How does a small helical protein grip a surface where exposed hydrocarbon lies among charged side chains and backbone groups that are otherwise solvated by water? That is the problem at this site on a bacterial steroid delta-isomerase, and the binder facing it is a 63-residue minibinder. All structures, and whether each mutation helps or hurts binding, are computed predictions that no measurement has confirmed.

Target sequence: MTPAQIVRNWIDRFNASDIEGLAALYAPDAINHQVVTKPLKGRDEIKKLFEVEFGRAKMVCIPEKLHEAGDWAILEWRDPLGLQGCGFFEVKNDLIVFQRGYFDQLTFFRIQGIPVPEEYLKS

Starting binder sequence: MSENERLREWVRRKIERYERDGSGSDLDLKSLKVIYERASSFELPPDVLRMVRRTLRREFGYR

Predicted starting complex, target first:
Amino acid sequence: MTPAQIVRNWIDRFNASDIEGLAALYAPDAINHQVVTKPLKGRDEIKKLFEVEFGRAKMVCIPEKLHEAGDWAILEWRDPLGLQGCGFFEVKNDLIVFQRGYFDQLTFFRIQGIPVPEEYLKS
Amino acid sequence: MSENERLREWVRRKIERYERDGSGSDLDLKSLKVIYERASSFELPPDVLRMVRRTLRREFGYR
């Protein structure tokens, strides 16, 4: 499968809240780095992330654009509340070996009802 | 009625219509339910309301 086909499966499983199927797309030693937090190392730690996030709320990934470059796929996405982000997925042997995510952290705080940290309010 | 309340109620009716008719996709229904839950949990800030209104207009036929 191409990297883009792997990421399409990722989107479908994410939107189905299919934690087992989602985790199965990752290599055993895969890294998932959402840049606002520390990297998660290993399929088991990545699965725990999804267990926490889906347990907290229903999560929806709306794909905007999907690009492919060699072993990589780049997903531009949004959520229904207006959060926007992009994900970089490196695929080897039909498994995600590395993922890095970027999203608008300020918007994340605001859609979750989390107070904006004071360092963002300094002018 | 506040705009948050108006959007929440519009979304609730849209969910009911989709569930009755089977007309929306699963992703559409989940998207509406996420919006409804957040607008029910707290009053959305004005910028979040603007983003949600834009989504509803573009994707779901909100006026």

The binder's second helix initially lies against target Asn15, Lys58, Pro80 and Leu81. Its third helix runs past target Arg78, Leu81, Gly82, Thr107, Arg110 and Ile111. Each new design is made from the best design so far and compared with it.

What does Glu59Asp do in the binder's third helix? It ranks better and is carried forward. Both acids form a salt bridge with target Arg78, so the contacts alone do not explain the gain. The shorter aspartate may give up less flexibility in making that pair.

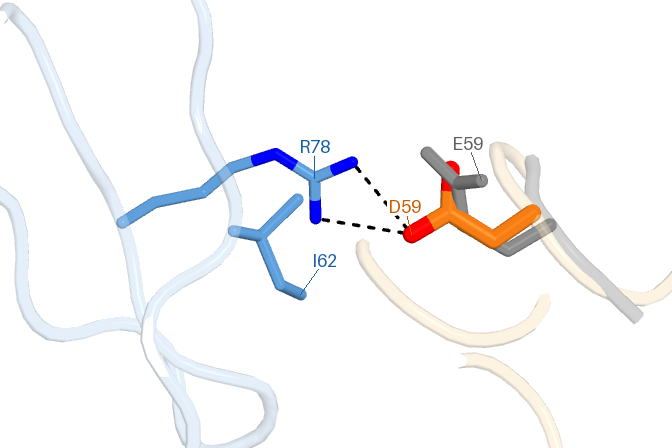
Glu59Asp beside target Ile62 and Arg78, with the old side chain gray, the new one orange and target residues blue. Throughout, dashed lines are the polar contacts of just the one model drawn; the discussion ignores those that don't recur across predictions.

How does Asp59Gln fare at the same position? Predicted affinity decreases, and aspartate stays. Neutral glutamine cannot form the salt bridge with target Arg78, which plausibly accounts for the loss, although this design has no reliable pose to inspect.

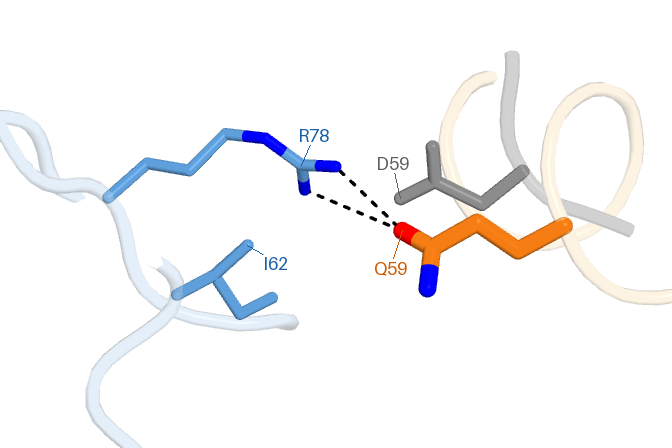
Asp59Gln with target Ile62 and Arg78.

What comes of Val48Ile, earlier in that helix? The mutation is predicted to be tolerated, with no clear gain, so valine is retained. Valine rests against target Arg110 and Ile111, whereas isoleucine touches only Ile111. The extra carbon appears to buy nothing.

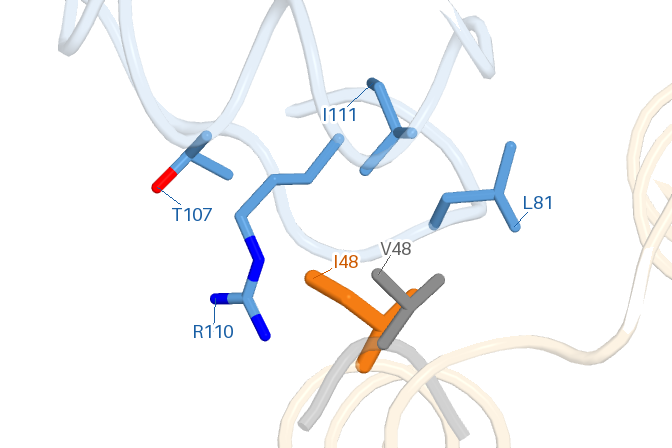
Val48Ile with target Leu81, Thr107, Arg110 and Ile111.

What happens with Phe42Arg, in the loop between the second and third helices? The modelled interaction gets stronger, and the mutation is kept. Phenylalanine lies against target Gln112 and Gly113, while arginine only grazes Gly113. Reduced contact does not explain an improvement, though a polar side chain may suit this edge of the site better than an aromatic ring.

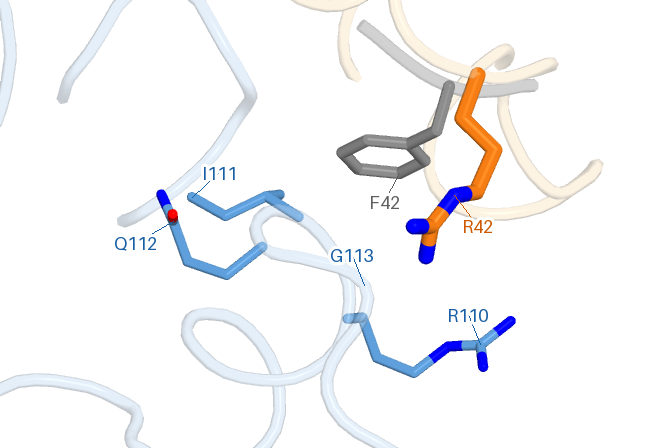
Phe42Arg with target Arg110, Ile111, Gln112 and Gly113.

How does Leu27Arg affect the binder's second helix? It is predicted to be advantageous and joins the best design so far. Leucine touches target Asn15, and arginine keeps that contact while reaching Val60. Binder Lys30 and Lys33 also settle against target Lys58, suggesting that the longer side chain helps seat this stretch of helix.

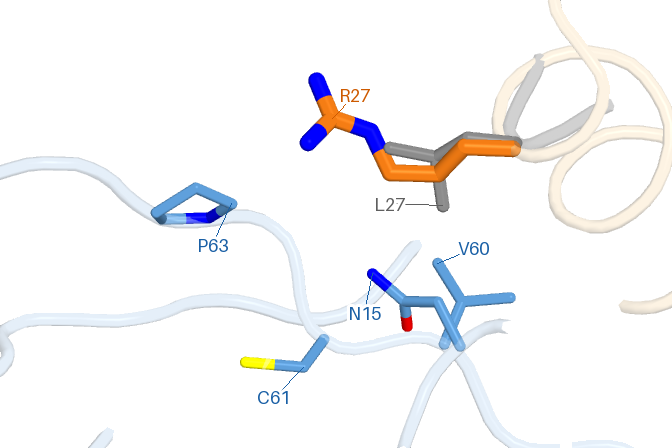
Leu27Arg with target Asn15, Val60, Cys61 and Pro63.

Back in the third helix, what does Val48Leu bring? This design ranks worse and is set aside. Leucine meets target Arg110 and Ile111 just as valine does, but binder Met51 loses touch with target Thr107. Branching farther from the backbone may disturb the fit a turn away.

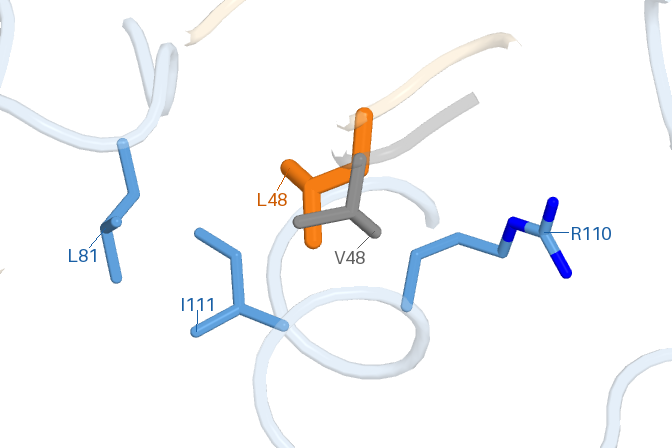
Val48Leu with target Leu81, Arg110 and Ile111.

What is the effect of Met51Lys? Predicted affinity increases, so lysine is carried forward. Both side chains lie against target Gly82 and Thr107, leaving the gain unexplained by contacts. Lysine may preserve the fit of a slender, flexible chain while offering a tip better suited to water.

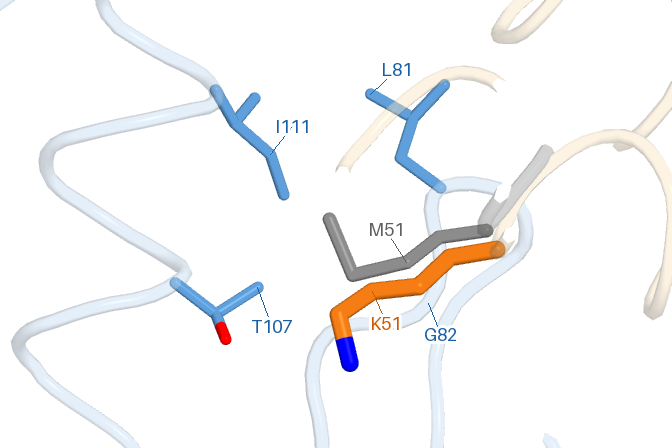
Met51Lys with target Leu81, Gly82, Thr107 and Ile111.

How does the second helix respond to Lys30Leu? The modelled interaction gets weaker, and lysine remains. In the best design so far, this lysine hydrogen-bonds to target Ser17 and the backbone of Asn15 and Met59, while lying against Lys58 and Val60. Leucine retains the packing but has no donor in its side chain, so the lost hydrogen bonds are the likely cost.

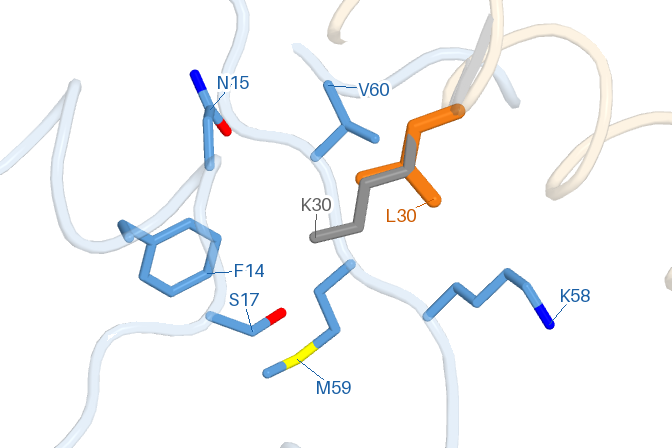
Lys30Leu with target Phe14, Asn15, Ser17, Lys58, Met59 and Val60.

Where does Lys51His leave the design? It ranks worse and is not kept. Histidine still touches target Gly82 but loses Thr107. A short, rigid ring seems unable to cover the span that both methionine and lysine manage.

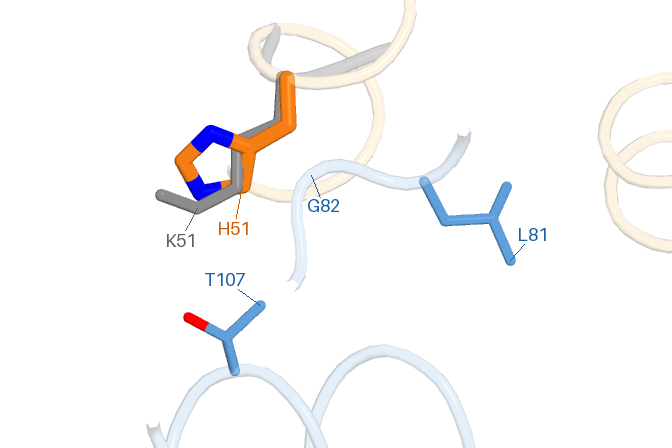
Lys51His with target Leu81, Gly82 and Thr107.

What follows from Arg27Trp? Predicted affinity decreases sharply, so arginine stays. Tryptophan keeps the contact with target Asn15 but trades Val60 for Ile11. Leucine also misses Val60, so that loss may be only part of the story, with the broad ring probably fitting poorly as well.

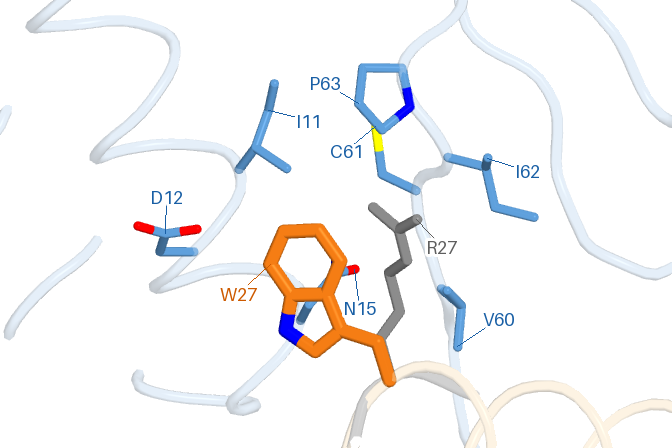
Arg27Trp with target Ile11, Asp12, Asn15, Val60, Cys61, Ile62 and Pro63.

What does Val52Ala do in the third helix? It is predicted to be severely damaging and is discarded. Valine sits against target Leu81, whereas alanine scarcely reaches Pro80 and Leu81. Binder Val48 picks up contact with Leu81, but Lys51 loses target Thr107. Removing two methyl groups apparently leaves a hydrophobic gap that the neighbors cannot make good.

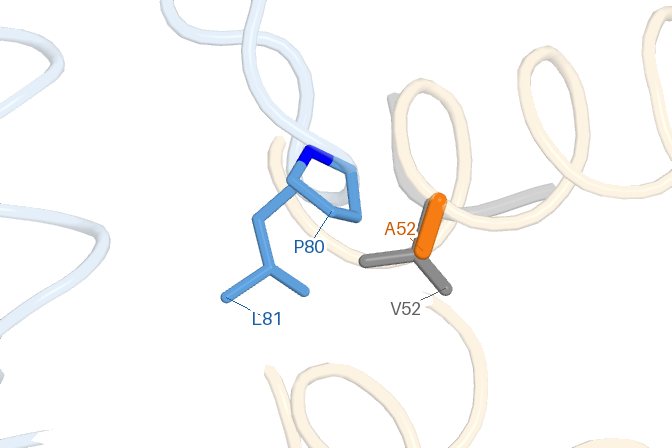
Val52Ala with target Pro80 and Leu81.

And Ile35Ala in the second helix? This design ranks far worse, and isoleucine is retained. Isoleucine lies against the ring of target Pro80, a nonpolar surface that alanine is probably too short to cover. That remains an inference, because the mutant's placement on the target is uncertain.

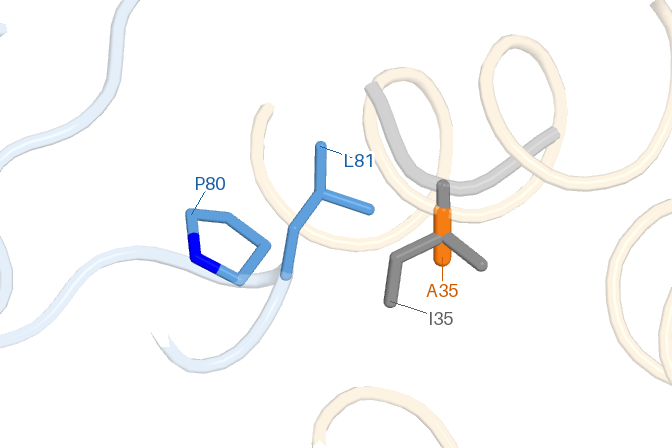
Ile35Ala, with the variant laid onto the earlier design's pose, beside target Pro80 and Leu81.

How does Asp47Tyr turn out, near the start of the third helix? The modelled interaction weakens, so aspartate stays. Tyrosine hydrogen-bonds to target Thr107 and lies against Thr107 and Arg110, but gives up aspartate's salt bridge with Arg110. Binder Pro45 loses contact with that arginine too. The charge pair appears to be worth more than the ring's new contacts.

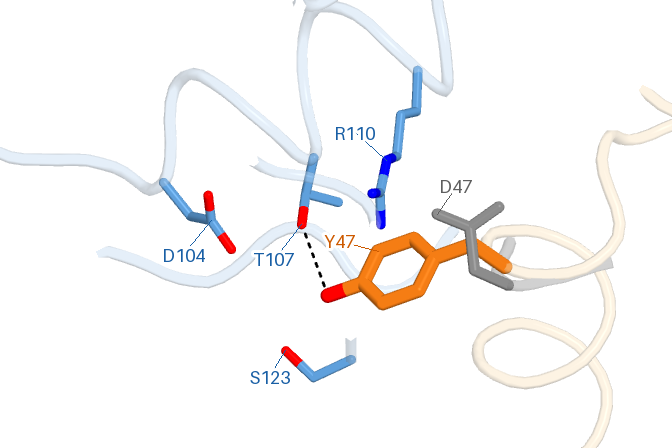
Asp47Tyr with target Asp104, Thr107, Arg110 and Ser123.

What results from Ser31Glu in the second helix? It ranks much worse and is dropped. Serine touches target Pro80. Glutamate keeps that contact, adds Ile62 and forms a salt bridge with Arg78, while binder Asp47 gains packing against target Arg110. However, binder Arg27 loses target Val60, and binder Lys33 and Glu37 lose their packing against target Lys58. The larger side chain may lever the helix out of place.

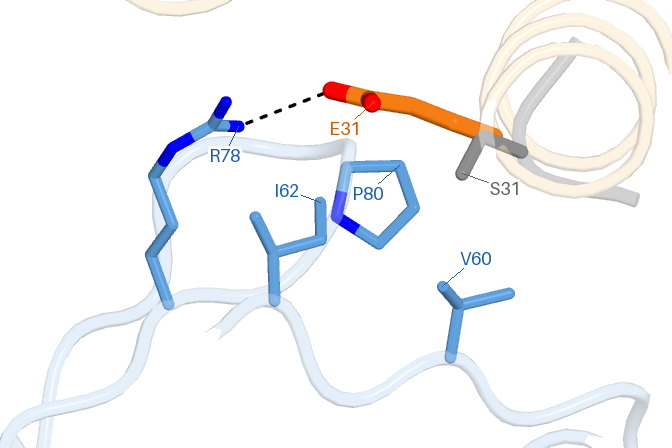
Ser31Glu with target Val60, Ile62, Arg78 and Pro80.

How does Lys30Ile compare with the best design so far? Predicted affinity decreases, and lysine is kept. Like leucine, isoleucine rests against target Lys58 and Val60 without the hydrogen bonds to Asn15, Ser17 and Met59. Binder Lys33 and Glu37 also stop packing against target Lys58. Both replacements point to the value of lysine's amino group.

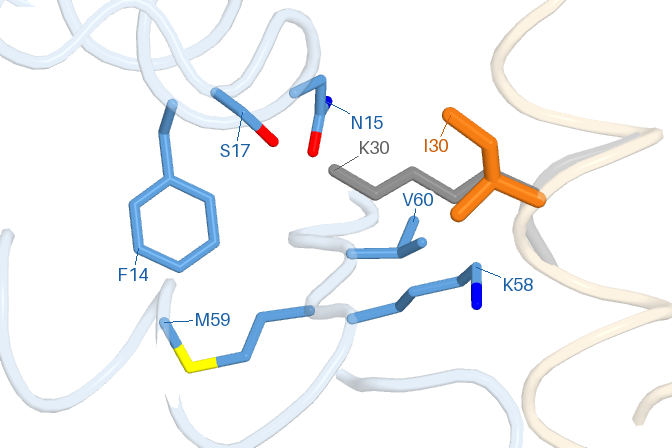
Lys30Ile with target Phe14, Asn15, Ser17, Lys58, Met59 and Val60.

What about Ser31Tyr? The mutation is predicted to be highly damaging, so serine remains. Serine fits against target Pro80, while the tyrosine design yields no dependable pose. Taken with the glutamate result, this suggests that there is little room for a large side chain here.

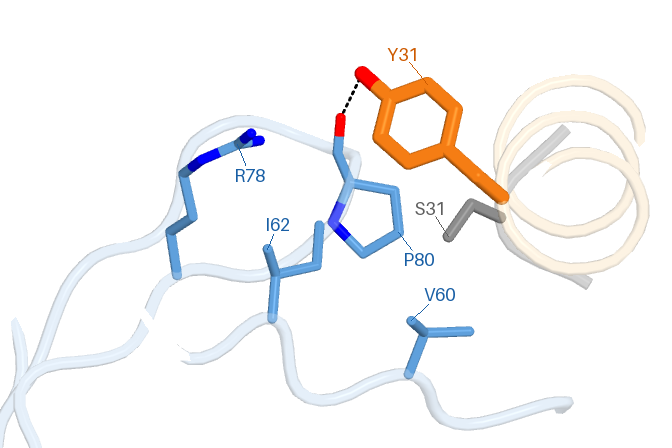
Ser31Tyr with target Val60, Ile62, Arg78 and Pro80.

What does Glu37Trp change, farther along the second helix? The modelled interaction gets much weaker, and glutamate stays. Glutamate lies along target Lys58 and forms a salt bridge with it, whereas tryptophan finds no consistent contact with the target. Binder Lys33 also loses that lysine, so the charge pair may help hold the local arrangement together.

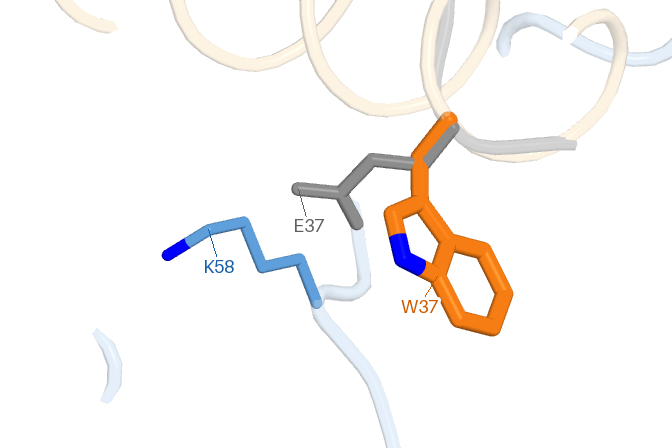
Glu37Trp with target Lys58.

Which design comes out best overall? The one carrying Leu27Arg, Phe42Arg, Met51Lys and Glu59Asp ranks far better than the start and has a confidently predicted interface.

Final binder sequence: MSENERLREWVRRKIERYERDGSGSDRDLKSLKVIYERASSRELPPDVLRKVRRTLRRDFGYR

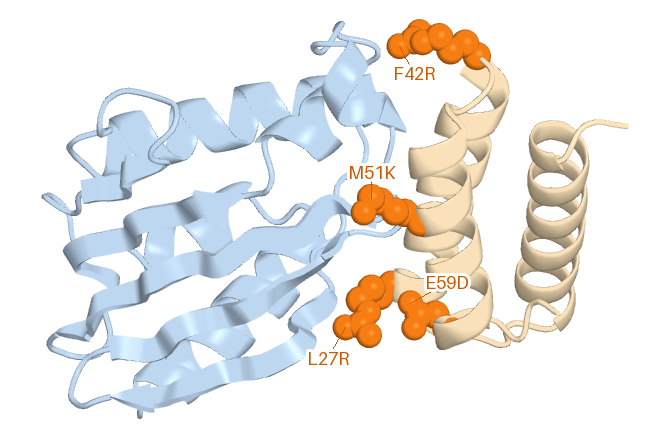
The whole final complex, with the target pale blue, the binder pale orange and the side chains that differ from the start as orange spheres.

What, then, does this target want from a binder? The predictions favor a snug hydrophobic center, with binder Ile35 and Val52 covering target Pro80 and Leu81, a small serine at position 31 and a compact valine at 48 against target Arg110 and Ile111. Around that center, they favor acids opposite the target's positive charges: binder Glu37 with Lys58, Asp47 with Arg110 and Asp59 with Arg78.

They also favor long, flexible basic side chains in the binder. Arg27 reaches target Asn15 and Val60, Lys30 hydrogen-bonds to Asn15, Ser17 and Met59, and Lys51 spans Gly82 and Thr107. In the final model, binder Arg42 hydrogen-bonds to the backbone of target Gln112.

The predictions argue against trimming binder positions 35 and 52 to alanine, enlarging 31, putting leucine at 48, or replacing Lys30 with plain hydrocarbon. They likewise disfavor neutralizing the paired acids and placing aromatic rings at 27, 31, 37, 42, 47 or 51.